Biochemist: What are we starting from?

Structural biologist: A 66-residue helical minibinder against a WYL domain-containing protein from Tsuneonella. All structures and outcomes here are computed, with no experimental check.

Biochemist: The target sequence is: MHNPADDTVTRIALCTLAIERRAAIKARYNGAEVELHPHQLVDRNGTPYLRAANPAKARRIDEAPALGFFHLGGLSDLTLCGHSFEPLSAESTAPARETDTVLATL

And the starting binder is: SRAMRRFAEELRTQLIRMAAFLLSAEGSGMSPRERRQARRGFMELLREYIRAAREEARERRRRRRQ

Backbone model:
Amino acid sequence: MHNPADDTVTRIALCTLAIERRAAIKARYNGAEVELHPHQLVDRNGTPYLRAANPAKARRIDEAPALGFFHLGGLSDLTLCGHSFEPLSAESTAPARETDTVLATL
Amino acid sequence: SRAMRRFAEELRTQLIRMAAFLLSAEGSGMSPRERRQARRGFMELLREYIRAAREEARERRRRRRQ
């Protein structure tokens, strides 16, 4: 029996809503719990990916975190954190590929 | 075109509304059959949105060539 947050529909719905509300999410990824600041959800050749920042992964103490690229199927136990985040500037993020279909974006 | 952009925007608004419903206490309390149907409806709407968004982007590229 799957946690509802772990199936494809729930993942897409939760990420869509999180982006619309500018809400942080919590998930498990590669065996670790992460907090993500979702910026964009895209469909790439039929596969959904989440573009999000992980604030704990800043490369330097004075550097903003980079926007990561997460296969949605690899995120489990997704929940809304109950707080918002400050989006990265457009200048600090790469644009989506022209062949991606943007499903949700800040 | 403005019509296609408006259509895509309407679909996106409905997607957001449906996502909120699916994750709400009310949506979570549906019977298994009702939940499956609502979830199927969400994915159908998503597919429609993807088609509309791709068509709008194709129109934009065509206009740039003119």
């Amino acid at each position: 029996m799957h946690n509802p947050a772990d199936d494809t529909v729930t993942r897409i719905a939760l990420c869509t809503l999180a982006i619309e509300r500018r809400a942080a999410i919590k998930a498990r990824y590669n065996g670790a719990e992460v907090e993500l600041h979702p910026h964009q959800l895209v469909d790439r050749n039929g596969t959904p990916y989440l573009r999000a920042a992980n604030p704990a992964k800043a490369r330097r103490i004075d550097e903003a975190p980079a926007l990561g690229f997460f296969h949605l199927g690899g995120l489990s136990d997704l929940t809304l954190c109950g707080h918002s985040f400050e989006p990265l500037s457009a200048e600090s993020t790469a644009p989506a590929r022209e062949t991606d279909t943007v499903l949700a974006t800040l | 075109s403005r019509a296609m952009r408006r259509f895509a925007e309407e679909l996106r608004t409905q997607l957001i509304r449906m996502a909120a419903f699916l994750l709400s206490a009310e949506g979570s309390g549906m019977s298994p059959r009702e939940r499956r149907q609502a979830r199927r409806g969400f994915m159908e709407l998503l597919r429609e949105y993807i088609r509309a968004a791709r068509e709008e982007a194709r129109e934009r590229r065509r206009r740039r060539r003119q």

How does it sit?

Structural biologist: Binder helix 1 lays I16, A19, A20 and L23 along a target helix, around A13, L17 and E20. From binder helix 3, F42, M43 and L46 cover the target's V9 and I12, while Y49 and I50 reach its strand at L103. Binder R39 and R54 form salt bridges with target D7 and D43, respectively.

Biochemist: What does M43Y do?

Structural biologist: The predicted effect is strongly negative. Methionine touches target V9 and I12, whereas tyrosine keeps only V9, and the binder's contacts with target T101 disappear. A flexible chain probably fits here better than a rigid ring.

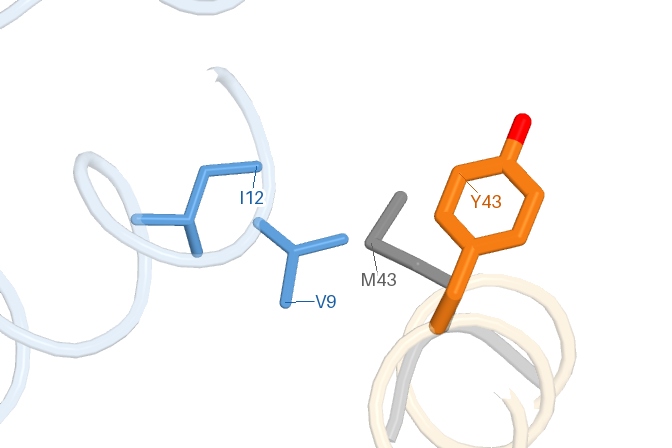
M43Y beside target V9 and I12, with the old side chain gray, the new one orange and target residues blue. Here and below, any dashes link polar atoms that lie close in one sampled model; the text follows the consensus of the predictions, so the two can differ.

Biochemist: And L23V/L46H/A53L?

Structural biologist: That design outperforms the start in silico and becomes the current lead. Binder V23 keeps target L14 and L17 but releases A13, and H46 keeps target I12 but releases L103. Where alanine only grazed the target, L53 rests against T101 and L103, although binder I50 and R54 lose T101. Covering that strand may help, but no single change can take the credit.

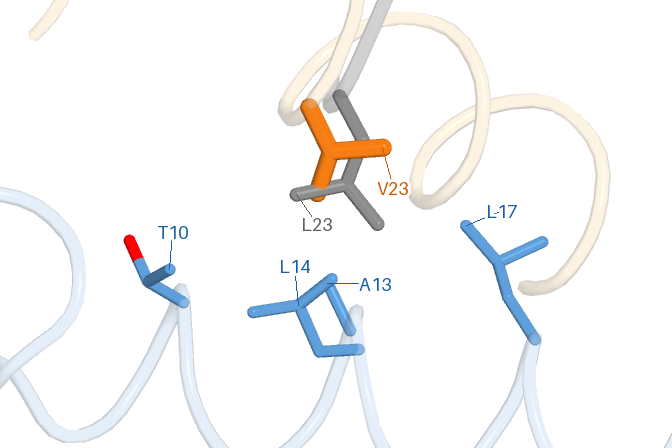
L23V with target T10, A13, L14 and L17.

Biochemist: What about A19N, in helix 1?

Structural biologist: It is predicted to be severely deleterious, leaving no reliable binding arrangement. The alanine sits against target A13 and L17, a nonpolar patch that probably has little room for a larger, polar amide.

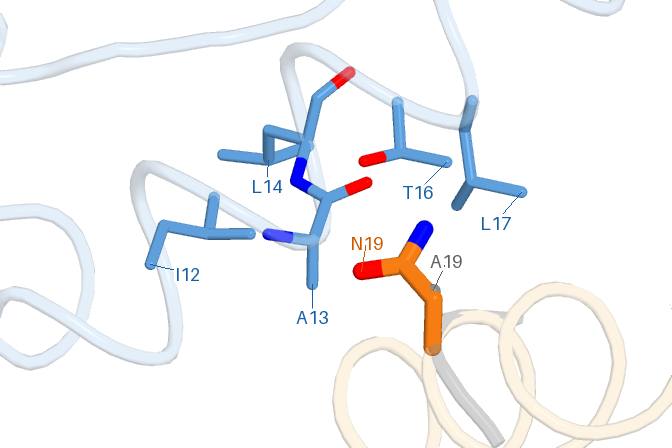
A19N, overlaid on the lead's pose, with target A13, T16 and L17.

Biochemist: How does R54K compare?

Structural biologist: It is predicted to be neutral, so arginine stays. Lysine loses the salt bridge to target D43 and only brushes that residue, suggesting the bridge contributes little.

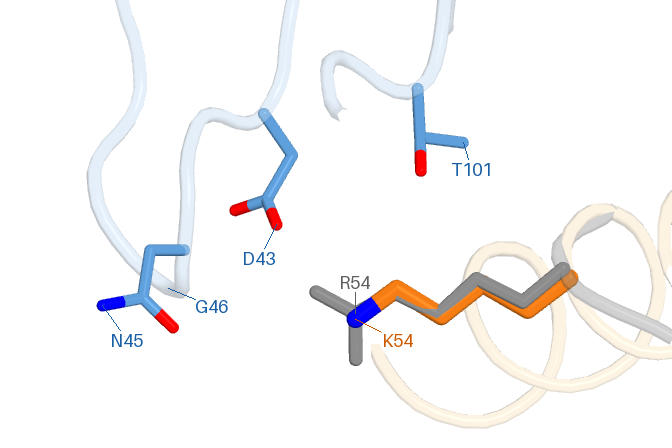
R54K near target D43 and T101.

Biochemist: And the same swap in helix 1, R12K?

Structural biologist: The computed result is essentially unchanged, and the lead stands. Binder R12 pairs with target E20 in the lead, while lysine merely skims target L103 and A104. This bridge also looks dispensable.

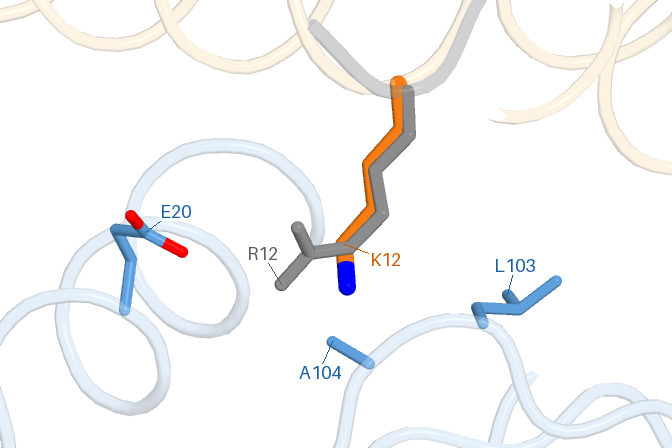
R12K with target E20, L103 and A104.

Biochemist: What happens with L22K/Y49Q/R64E?

Structural biologist: It is computed to be highly unfavorable, with no dependable pose. Binder L22 and R64 had only marginal contacts, but Y49 lay against target L103 and hydrogen-bonded to its backbone. Losing that ring is a plausible cause, though the changes cannot be separated here.

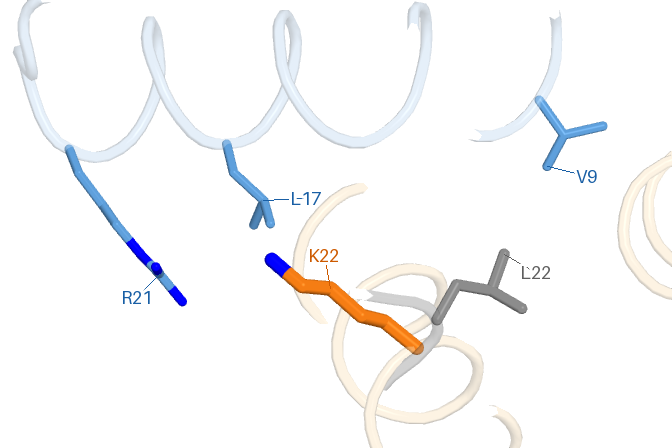
L22K, overlaid on the lead's pose, with target V9, L17 and R21.

Biochemist: What about S28F, in helix 2?

Structural biologist: The predicted effect is positive, and this becomes the current lead. Serine had no lasting contact, whereas phenylalanine reaches target N3 and T10, apparently extending the interface. Binder L22 also gains target A13, R35 hydrogen-bonds to T10, and H46 reaches L103, although binder A19 and V23 let go of L17.

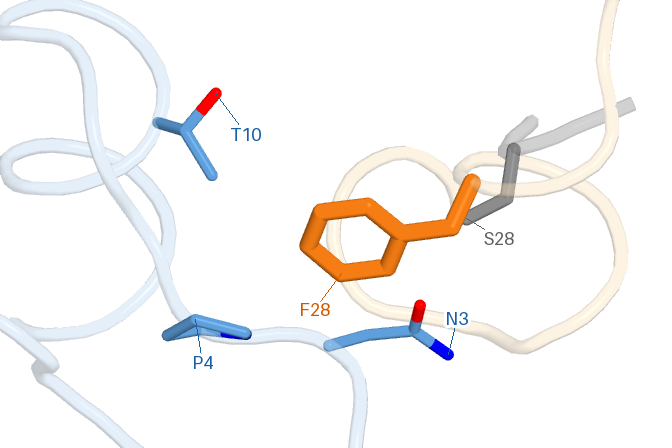
S28F beside target N3, P4 and T10.

Biochemist: And Y49K?

Structural biologist: It underperforms badly in silico, and the binder has no trustworthy placement. This isolates position 49: tyrosine's ring and backbone hydrogen bond at target L103 seem to form an anchor that a flexible, charged lysine cannot replace.

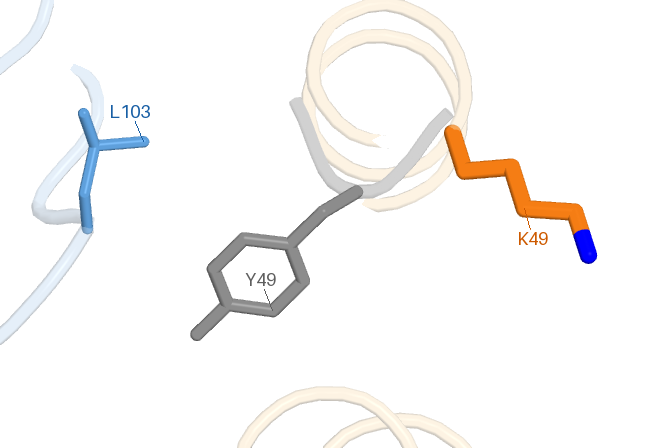
Y49K, overlaid on the lead's pose, beside target L103.

Biochemist: How does F42Y fare?

Structural biologist: It is predicted to be neutral and is not kept. Tyrosine retains target V9 and A13 but loses I12, and binder L22 slips off A13. The site seems to tolerate a hydroxyl without gaining from it.

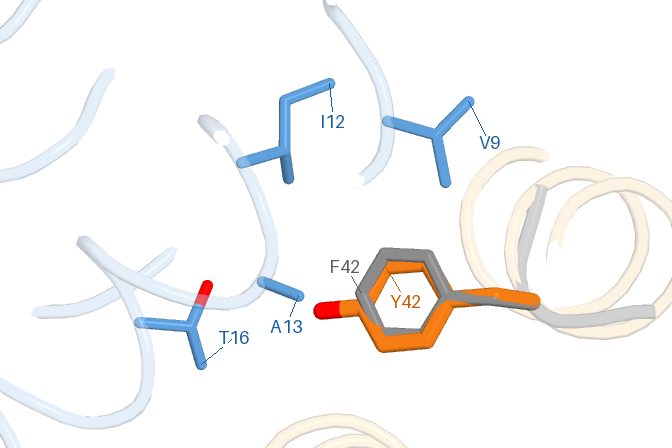
F42Y with target V9, I12, A13 and T16.

Biochemist: What of I16L/A20D/Y49W?

Structural biologist: The combination is computed to be very unfavorable. Binder L16 still touches target E20, and binder D20 keeps target L17 while adding a salt bridge to R21. Binder W49 preserves the backbone hydrogen bond to target L103 but loses the side-chain packing. That loss, or a charge beside a leucine, may outweigh the new bridge.

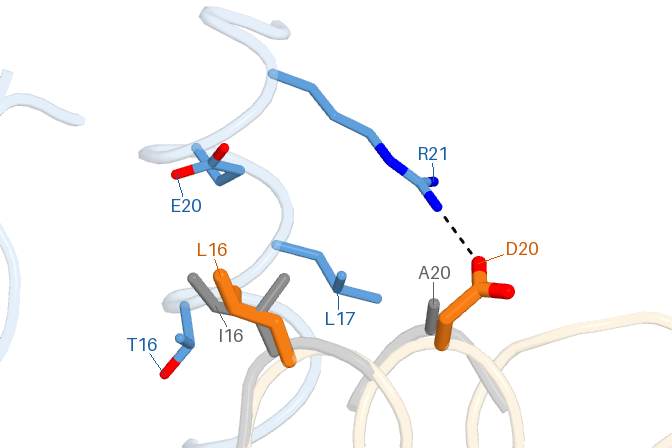
I16L/A20D with target T16, L17, E20 and R21.

Biochemist: And F42Q?

Structural biologist: The predicted effect is negative. Of target V9, I12 and A13, glutamine keeps only I12. The binder shifts, and its A20, L22 and F28 each lose contact with a partner. An aromatic ring probably seats this nonpolar patch better than an amide does.

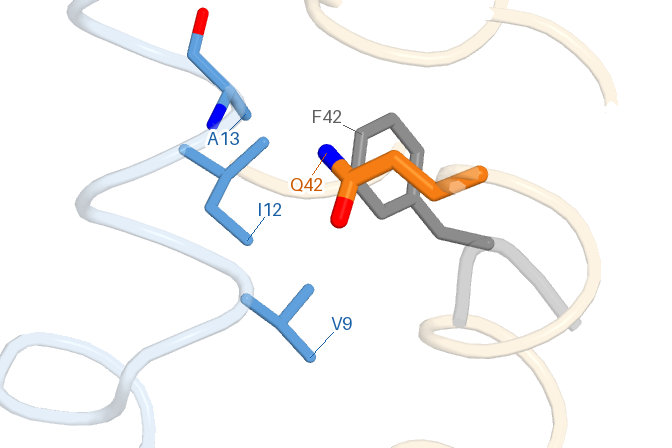
F42Q with target V9, I12 and A13.

Biochemist: What comes of A19Y/L22S/Y49L?

Structural biologist: It is predicted to be strongly deleterious, and no convincing complex emerges. Binder A19 and L22 both rested on target A13; one becomes bulky and the other small and polar. Leucine at 49 also cannot supply tyrosine's hydrogen bond. Any of these could be responsible.

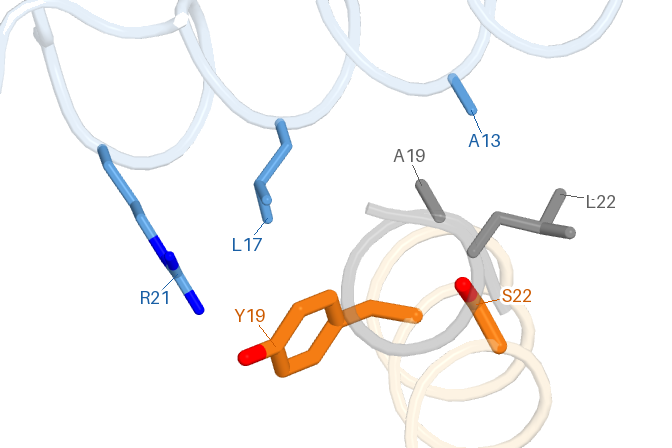
A19Y/L22S, overlaid on the lead's pose, with target A13, L17 and R21.

Biochemist: And R12Q/A19V/I50R?

Structural biologist: This design falls far short of the lead in silico, without a credible pose. Binder I50 lay against target D43 and L103, and arginine puts a long, charged chain there. Valine may crowd target A13. Glutamine cannot form the salt bridge to target E20, though R12K suggests that matters less.

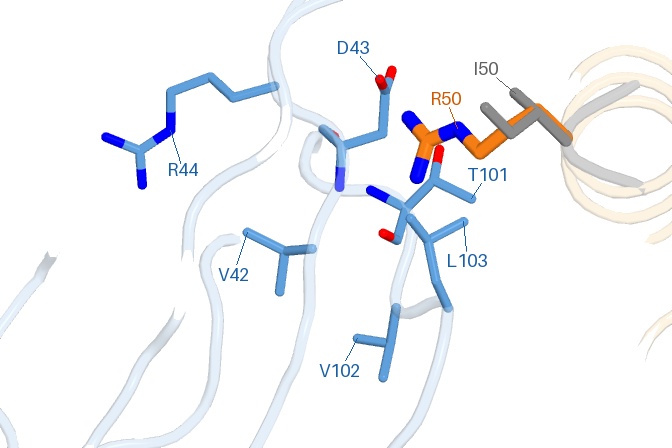
I50R, overlaid on the lead's pose, near target D43, T101 and L103.

Biochemist: How about L22V/R39E/F42L?

Structural biologist: It is computed to be unfavorable. Binder V22 touches target V9 and A13, but L42 loses V9, and E39 gives up the salt bridge to target D7. The pose moves, and binder F28 loses its contacts. Repulsion from D7 and the missing ring are both possible causes.

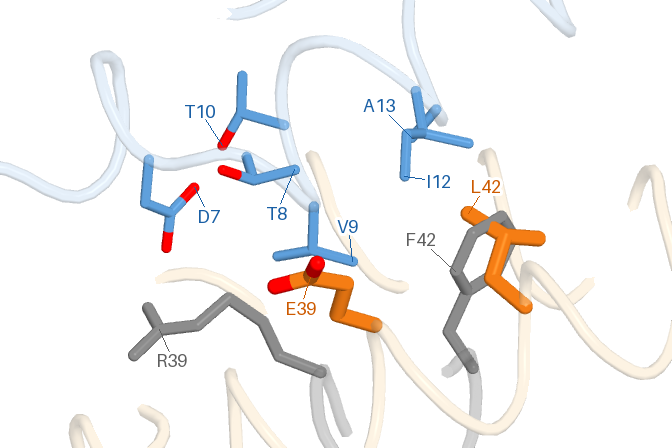
R39E/F42L with target D7, V9, I12 and A13.

Biochemist: What does R39K do?

Structural biologist: The predicted effect is negligible, so arginine remains. Lysine keeps both the salt bridge to target D7 and the contact with V9, suggesting that either positive side chain serves.

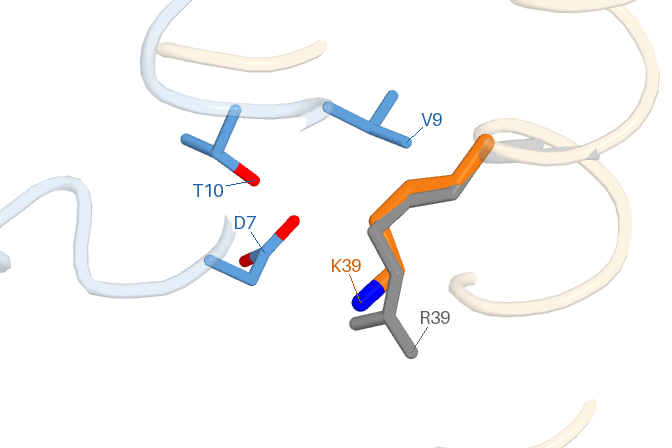
R39K with target D7, V9 and T10.

Biochemist: And V23I?

Structural biologist: It underperforms in silico. Valine now touches target A13 and L14, while isoleucine meets L17 instead, and binder L22 and F28 lose their contacts. The extra carbon may nudge the neighboring residues out of place.

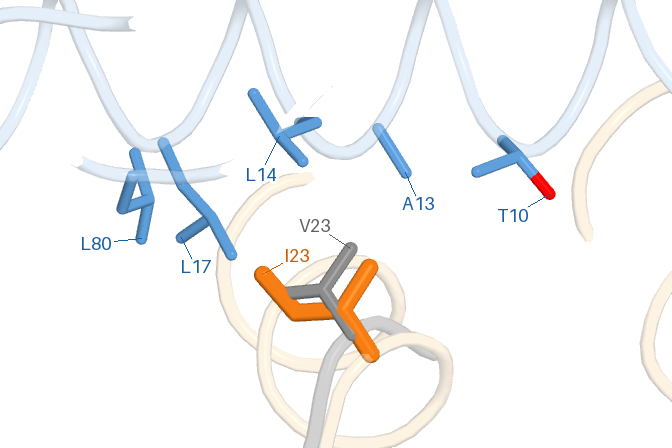
V23I with target A13, L14 and L17.

Biochemist: What about L22A?

Structural biologist: The predicted effect is sharply negative. Alanine no longer reaches target A13, binder A20 loses target L17, and binder F28 leaves target N3 and T10. Leucine's bulk seems to support the interface well beyond its own contact.

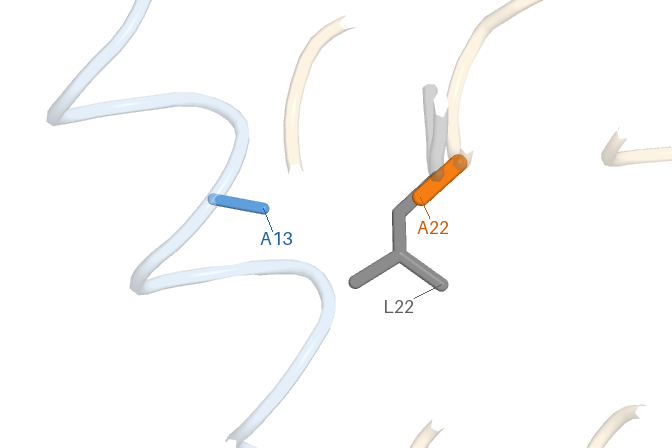
L22A beside target A13.

Biochemist: And A19I/A20L/F28Y?

Structural biologist: It is predicted to be highly deleterious. Binder I19 touches target A13, T16 and L17, and L20 keeps L17, but Y28 makes no stable contact. Binder L22 also loses target A13, V23 loses L14, and R35 loses T10. Larger residues may wedge helix 1 away, although the added hydroxyl at 28 could also contribute.

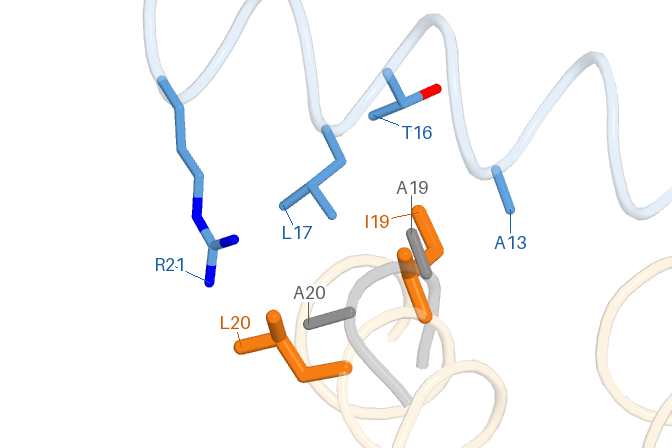
A19I/A20L with target A13, T16, L17 and R21.

Biochemist: Which design is best overall?

Structural biologist: The one carrying L23V/S28F/L46H/A53L. It far outperforms the start in silico, with a confidently predicted interface.

Its sequence is: SRAMRRFAEELRTQLIRMAAFLVSAEGFGMSPRERRQARRGFMELHREYIRALREEARERRRRRRQ

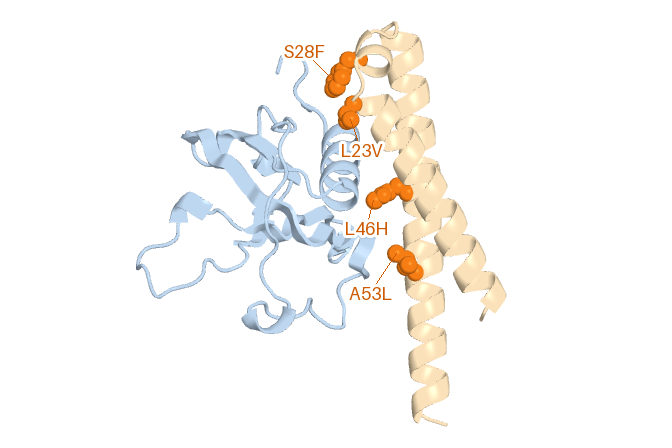
The final complex, with the target pale blue, the binder pale orange and the changed side chains as orange spheres.

Biochemist: So what does this target want from a binder?

Structural biologist: The predictions favor close nonpolar packing along the target helix from V9 to L17. On the binder, that means alanine at 19, leucine at 22, valine over isoleucine at 23, an aromatic ring at 42 and methionine over tyrosine at 43. Phenylalanine at 28 extends the interface to target N3 and T10. At the target strand, they favor binder Y49 anchored on L103, accompanied by H46, I50 and L53, whose individual contributions remain uncertain.

A positive charge at binder 39 suits target D7, while the salt bridges from binder 12 and 54 appear optional. The predictions argue against enlarging 19, shrinking 22, putting an amide at 42 or replacing Y49. Alanine is also the safer choice at binder 20, though its replacements appear only alongside other changes.